User: How can a nanobody grip a surface where exposed hydrophobic side chains sit among positively charged arginine and lysines? The target is a nitrogenase-associated protein from Campylobacterales.

Target: MQFLLKPTVIFYEKTGCLGNARQKSLLKKHGVEFEVRSMLDTVWTKESLEPFFDGLEVEQIINPFAPAIKNSEITVESLSKEQAVELMIQEPILIKRPLLQINQQYFCGFDISILNAVLNIHMPIPENINTCTSSEICKSV

Starting nanobody: QVQLVESGGGLVQPGGSLRLSCAASGRGAGGIFSDVAAWFRQAPGQGLEAVATIMDDDDDTYYADSVKGRFTISRDNSKNTLYLQMNSLRAEDTAVYYCAAPDPDDYYSDYWGQGTLVTVSS

In silico complex, binder last:
């Protein structure tokens, strides 16, 4: 009975990312089982990627630490959401990490409050919950 | 404040072995490697590469394809130390190696060592 209520969870990561590893460890500690996929090795299309971004603005879906952003080759403020998705298909490093599919729901980033509610678990919420919701692995180096 | 310090680097011939250590010390350093910990490297003129990661379960590890089967990450929580055993070394393994672990008190930050140089050369 209990396993029939278990969600199907897919965690899309950047392979070797310390921040994504920390997030996976947190989920495991709270009893969540998940499949891991490589975001950079996934062949994305508009149809496969856009569900993760429903209801979100460009600033909420783009990885601010991606080289093109850090080097000012791309200005986030000048992008439409459709343009951002097209760039992400070509360069998945631009996608904010992680992407999560939980049953038929899709999430961009690791928002602890949202994931606790959706998964019915109690991960500790950071003291400053309005800080960056992306993985910090790119920022730490 | 936590401090991570790598050691064990040096000059080694191709096919040789080295064991890197990363010792954690300072206030709040206890158990810093008991959850997620990792080794990274940066070769001359290259970006930072994730080499190996170990999770809360010692059998739950990740290795870069370039080192899989040759390198082994491990830890000794009683010594608060992370290890990287490097076997069958190749010239392309020449790099500065860094250990890293998440800050247990700040979800968005990590501790990093200063690095140890490994040179693989005839």
């Amino acid at each position: 009975m209990q396993f029939l209520l278990k969600p199907t969870v897919i965690f899309y990561e950047k392979t070797g990312c310390l921040g994504n590893a920390r997030q996976k460890s947190l989920l495991k500690k709270h009893g969540v089982e998940f499949e891991v996929r490589s975001m950079l090795d996934t062949v994305w299309t508009k149809e496969s990627l856009e569900p993760f971004f429903d209801g979100l603005e460009v600033e909420q879906i783009i990885n601010p630490f991606a080289p093109a952003i850090k080097n000012s080759e791309i200005t986030v403020e000048s992008l439409s959401k459709e343009q951002a998705v097209e760039l992400m298909i070509q360069e998945p490093i631009l996608i904010k990490r992680p992407l999560l599919q939980i049953n038929q729901q899709y999430f961009c980033g690791f928002d602890i409050s949202i994931l606790n509610a959706v998964l019915n678990i109690h991960m500790p919420i950071p003291e400053n919950i309005n800080t960056c919701t992306s993985s910090e692995i790119c920022k730490s180096v | 404040q936590v401090q991570l310090v790598e050691s064990g680097g040096g000059l080694v011939q191709p096919g040789g072995s080295l064991r890197l250590s990363c010792a954690a010390s300072g206030r709040g350093a206890g158990g810093i490697f008991s959850d997620v910990a990792a080794w990274f490297r940066q070769a001359p003129g290259q970006g930072l590469e994730a080499v190996a990661t170990i999770m809360d379960d010692d059998d739950d590890t990740y290795y870069a394809d370039s080192v899989k089967g040759r390198f082994t990450i491990s830890r000794d929580n009683s010594k608060n130390t992370l290890y990287l055993q490097m076997n069958s070394l190749r010239a392309e393994d020449t790099a500065v190696y860094y250990c890293a672990a998440p800050d247990p008190d700040d979800y968005y930050s990590d501790y990093w060592g200063q690095g140890t140089l490994v040179t693989v050369s005839s």

Expert: It has to cover nonpolar surface while leaving the charges with partners or water. In the starting model, its CDR loops gather around the target helix bearing Leu18, Arg22 and Lys29, and the CDR3 backbone hydrogen-bonds to that arginine. Numbering is sequential along each chain and follows no antibody scheme. Every structure, gain, loss and unchanged result here is computed rather than measured.

User: What does p.Ala100His do in the nanobody's CDR3?

Expert: The alanine only grazes target Leu18. This variant ranks lower than the starting baseline and has no reliable pose, perhaps because the ring lacks room.

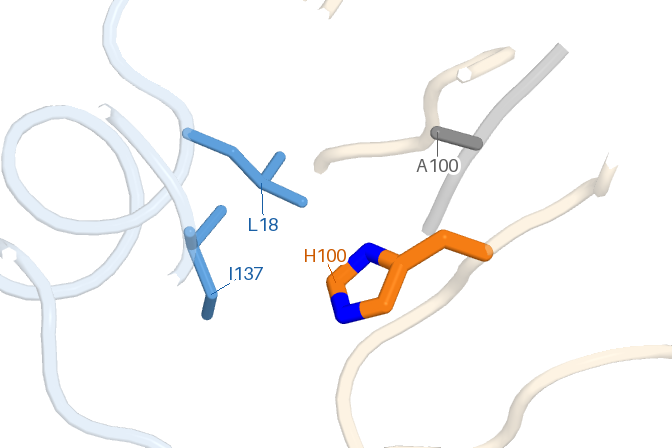
Mutation p.Ala100His is shown with the old side chain gray, the new one orange, and target Leu18 and Ile137 blue. Here and below, any dashes link polar atoms that lie close in one sampled model; the text counts only contacts that most of the models share.

User: And p.Tyr62Arg in CDR2?

Expert: The tyrosine rests against target Thr15 and Gly16. Arginine is predicted to weaken binding, and its placement is uncertain. A flat ring probably covers this loop better than a flexible, charged chain.

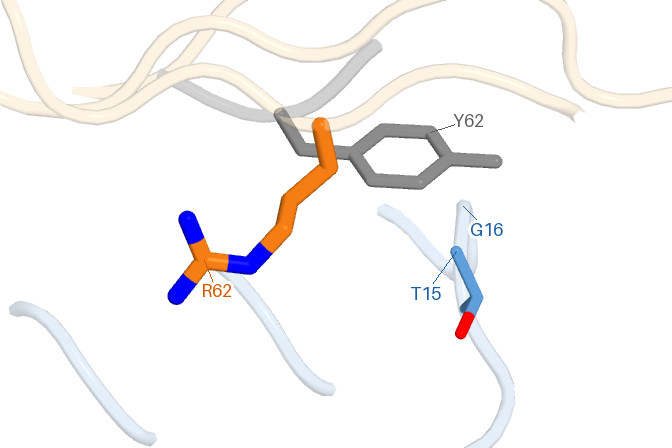
Mutation p.Tyr62Arg appears with target Thr15 and Gly16.

User: What about p.Tyr108Ile in CDR3?

Expert: This tyrosine lies against target Thr131 and Thr133. The variant ranks about the same, so the baseline stays. Isoleucine meets target Pro126, and its backbone bonds to target Arg22. Binder Phe40 gains contact with target Leu18, while binder Asp103 loses its backbone bond to the arginine, so the changes may cancel.

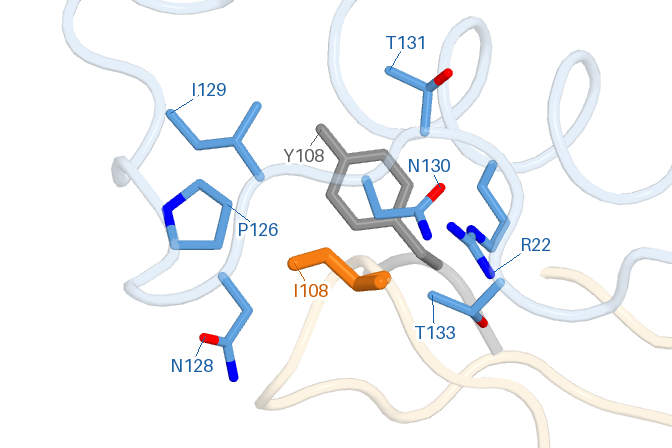
Mutation p.Tyr108Ile appears with target Arg22, Pro126, Thr131 and Thr133.

User: How does p.Asp56Glu fare in CDR2?

Expert: The aspartate scarcely reaches target Ser25 and Lys29. Predicted binding is essentially unchanged, and the mutation is not kept. Glutamate offers the same charge and similarly marginal contact.

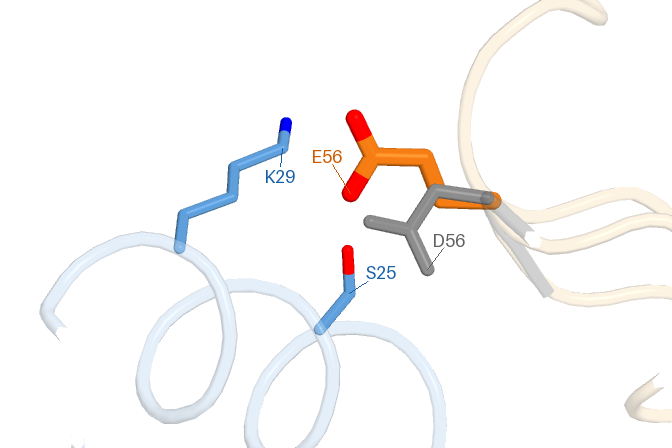
Mutation p.Asp56Glu appears with target Ser25 and Lys29.

User: And p.Tyr108Leu?

Expert: It again replaces the ring lying on target Thr131 and Thr133. The modelled interaction gets weaker, with no dependable pose. The contacts don't explain why leucine and isoleucine differ.

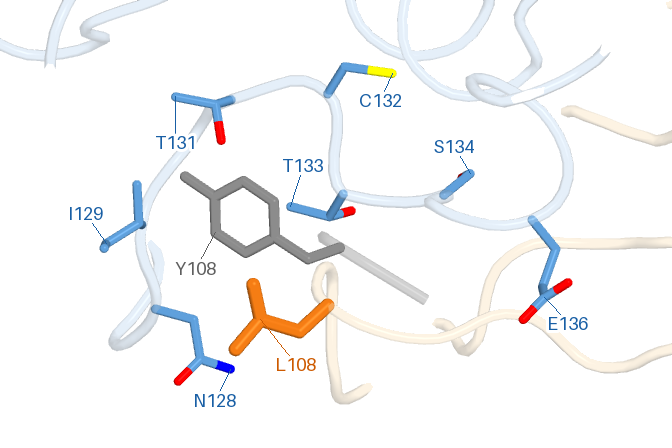
Mutation p.Tyr108Leu appears with the target loop around Thr131 and Thr133.

User: What happens with p.Asp35Tyr in CDR1?

Expert: The aspartate hydrogen-bonds to target Ser25 and forms a salt bridge with target Lys29. Tyrosine brings a predicted loss. Its contacts are uncertain, but a neutral ring cannot preserve the charge pair.

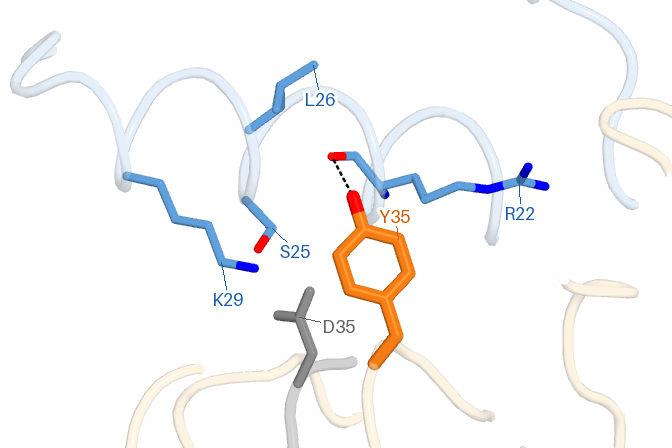
Mutation p.Asp35Tyr appears with target Arg22, Ser25, Leu26 and Lys29.

User: What about p.Ala101Arg in CDR3?

Expert: This alanine just brushes target Leu18. The variant is predicted to bind more weakly and cannot be placed reliably. Bulk, or positive charge near target Arg22, could be responsible.

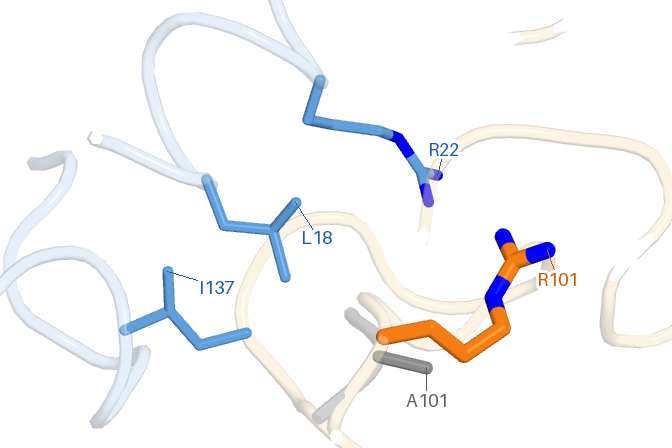
Mutation p.Ala101Arg appears with target Leu18, Arg22 and Ile137.

User: And p.Ala101Phe?

Expert: Starting from the same light contact with target Leu18, this variant also ranks lower, with an unresolved pose. Since phenylalanine is uncharged, crowding is the simpler explanation for both replacements.

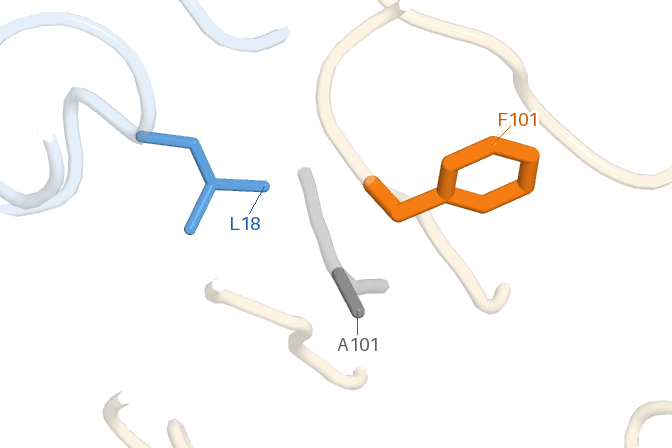
Mutation p.Ala101Phe appears with target Leu18.

User: How does p.Asp35Leu compare?

Expert: It replaces the partner of target Ser25 and Lys29 with a similarly sized nonpolar residue. Predicted binding weakens, and no trustworthy pose emerges. That suggests the aspartate's polar chemistry matters beyond its size.

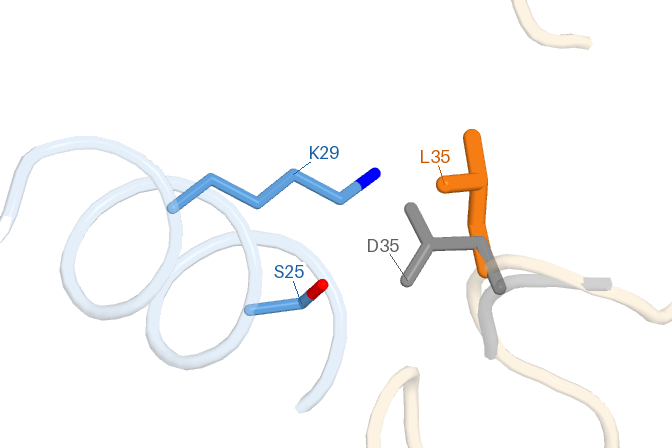
Mutation p.Asp35Leu is laid onto the baseline's pose beside target Ser25 and Lys29.

User: What does p.Thr53Pro do in CDR2?

Expert: The threonine lightly touches target Gly16 and Ala21. The result is a predicted loss without a clear binding geometry. Proline restricts the backbone and lacks an amide hydrogen, so it may distort this segment.

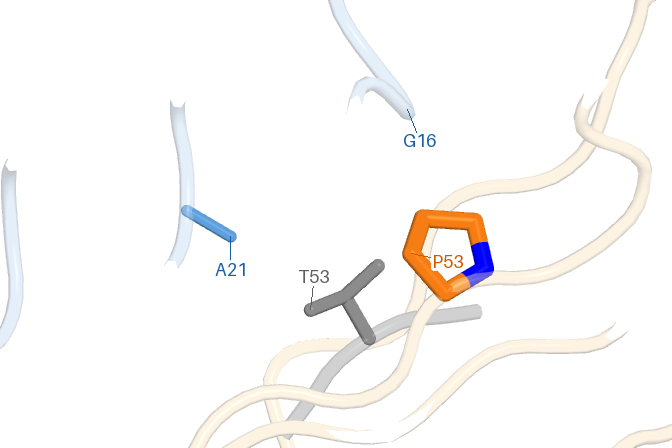
Mutation p.Thr53Pro appears with target Gly16 and Ala21.

User: And p.Ser109Gln in CDR3?

Expert: The serine's backbone hydrogen-bonds to target Arg22. The ranking hardly moves, so serine stays. Glutamine keeps that bond, although binder Asp103 loses its own to the same arginine. A backbone contact plausibly depends little on the side chain.

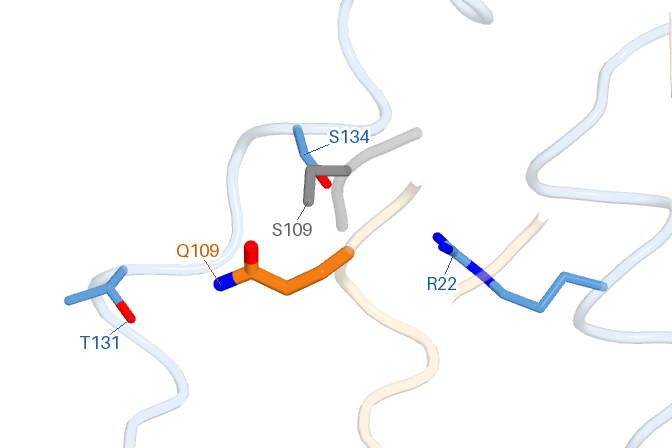
Mutation p.Ser109Gln appears with target Arg22, Thr131 and Ser134.

User: What about p.Asp35Gly?

Expert: This removes the side chain that engages target Ser25 and Lys29. The variant ranks lower than the baseline, still the starting design, and its pose is uncertain. Aromatic, aliphatic and minimal replacements all bring predicted losses, pointing to the missing carboxylate.

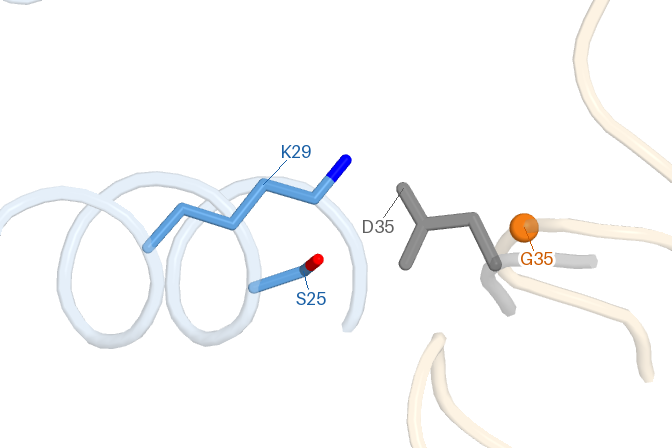
Mutation p.Asp35Gly appears with target Ser25 and Lys29.

User: How does p.Asp110Tyr fare in CDR3?

Expert: This aspartate sits against target Leu18. The modelled interaction gets stronger, and the variant becomes the baseline. Tyrosine contacts target Leu18, Arg22 and Ile137, and its backbone bonds to target Ser134. A ring probably suits this largely nonpolar patch better than a charge does.

Elsewhere, binder Ala38 and Phe40 now meet target Leu18, and binder Val36 reaches target Arg22. Binder Pro102 loses contact with target Leu18, as does binder Tyr108 with target Thr131.

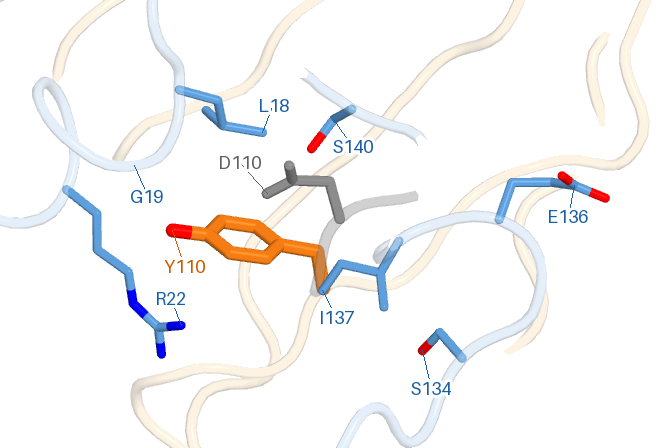
Mutation p.Asp110Tyr appears with target Leu18, Arg22, Ser134 and Ile137.

User: And p.Val36Gln in CDR1?

Expert: The valine nestles against target Leu18, Ala21 and Arg22. The variant is predicted to bind far more weakly, so valine stays. No reliable pose emerges, but a longer, polar side chain probably fits this hydrophobic spot poorly.

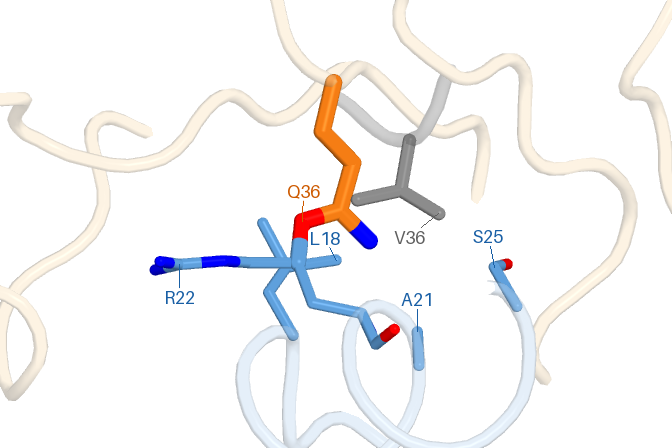
Mutation p.Val36Gln appears with target Leu18, Ala21, Arg22 and Ser25.

User: What happens with p.Met55Glu in CDR2?

Expert: In the current baseline, the methionine touches target Ala21. The mutation is a predicted gain and is carried forward. Glutamate keeps that contact and forms a salt bridge with target Lys24, while binder Thr53 settles against target Gly16. These additions apparently outweigh the like charge of target Glu13 nearby.

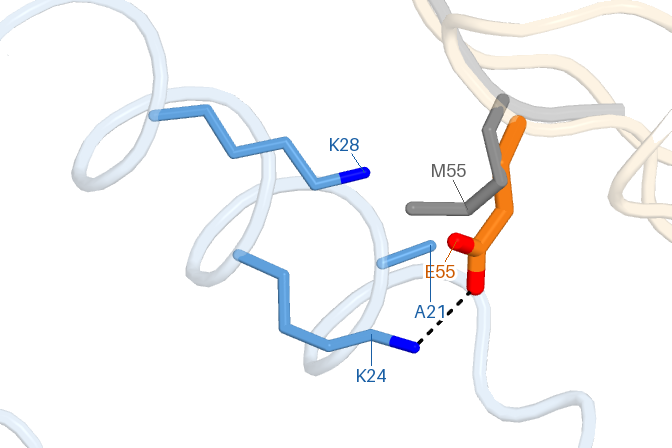
Mutation p.Met55Glu appears with target Ala21, Lys24 and Lys28.

User: What about p.Asp56Trp?

Expert: In this baseline, the aspartate forms a salt bridge with target Lys28. The variant is predicted to bind more tightly and becomes the new baseline. Tryptophan lies across target Lys24, Ser25 and Lys28. Lysines have long hydrocarbon stems, and covering them may be worth more than the lost charge pair.

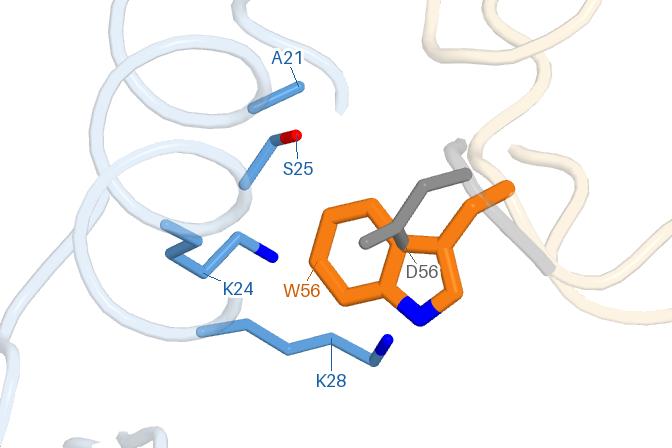
Mutation p.Asp56Trp appears with target Ala21, Lys24, Ser25 and Lys28.

User: And p.Pro102Ser in CDR3?

Expert: The proline presses against target Arg22. This variant ranks far lower and is not kept. Serine retains the contact and even adds a hydrogen bond to that arginine, but binder Val36, Ala38 and Phe40 lose contact with target Arg22, Leu18 and Ile137, respectively. Proline's rigidity may hold the loop in a shape that supports this wider packing.

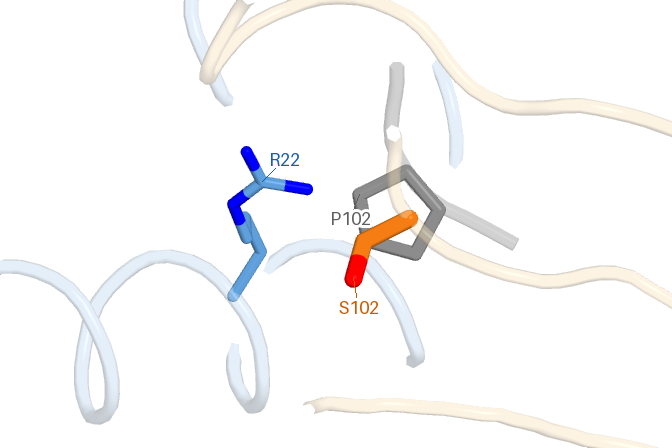
Mutation p.Pro102Ser appears with target Arg22.

User: Which design ranks highest overall?

Expert: The one combining p.Asp110Tyr, p.Met55Glu and p.Asp56Trp. It ranks far higher than the start and has a confidently predicted interface.

Its sequence is: QVQLVESGGGLVQPGGSLRLSCAASGRGAGGIFSDVAAWFRQAPGQGLEAVATIEWDDDDTYYADSVKGRFTISRDNSKNTLYLQMNSLRAEDTAVYYCAAPDPDDYYSYYWGQGTLVTVSS

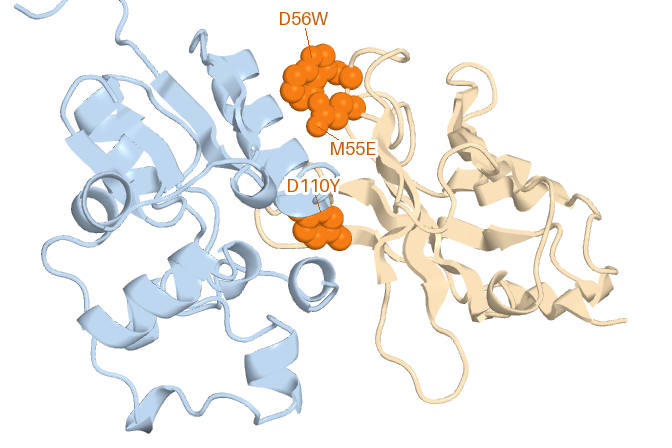
The final complex shows the target pale blue, the nanobody pale orange and the mutated side chains as orange spheres.

User: So what does this target want from a binder?

Expert: The predictions favor nonpolar cover for target Leu18, supplied by binder Val36, Ala38, Phe40 and Tyr110, with the latter two also reaching target Ile137. They favor aromatic rings elsewhere too: binder Trp56 over target Lys24 and Lys28, and binder Tyr62 against target Thr15 and Gly16. Acidic side chains suit binder positions 35 and 55, where they pair with target Lys29 and Lys24, respectively.

Target Arg22 is held by the backbone of binder Asp103, Asp106, Tyr107 and Ser109, in a loop probably braced by Pro102. Binder position 109 tolerates glutamine, while 108 tolerates isoleucine but not leucine.

On the binder, the predictions disfavor bulky residues at 100 and 101, proline at 53, arginine at 62 and removal of the acid at 35. The largest predicted losses come from putting glutamine in place of Val36 or serine in place of Pro102.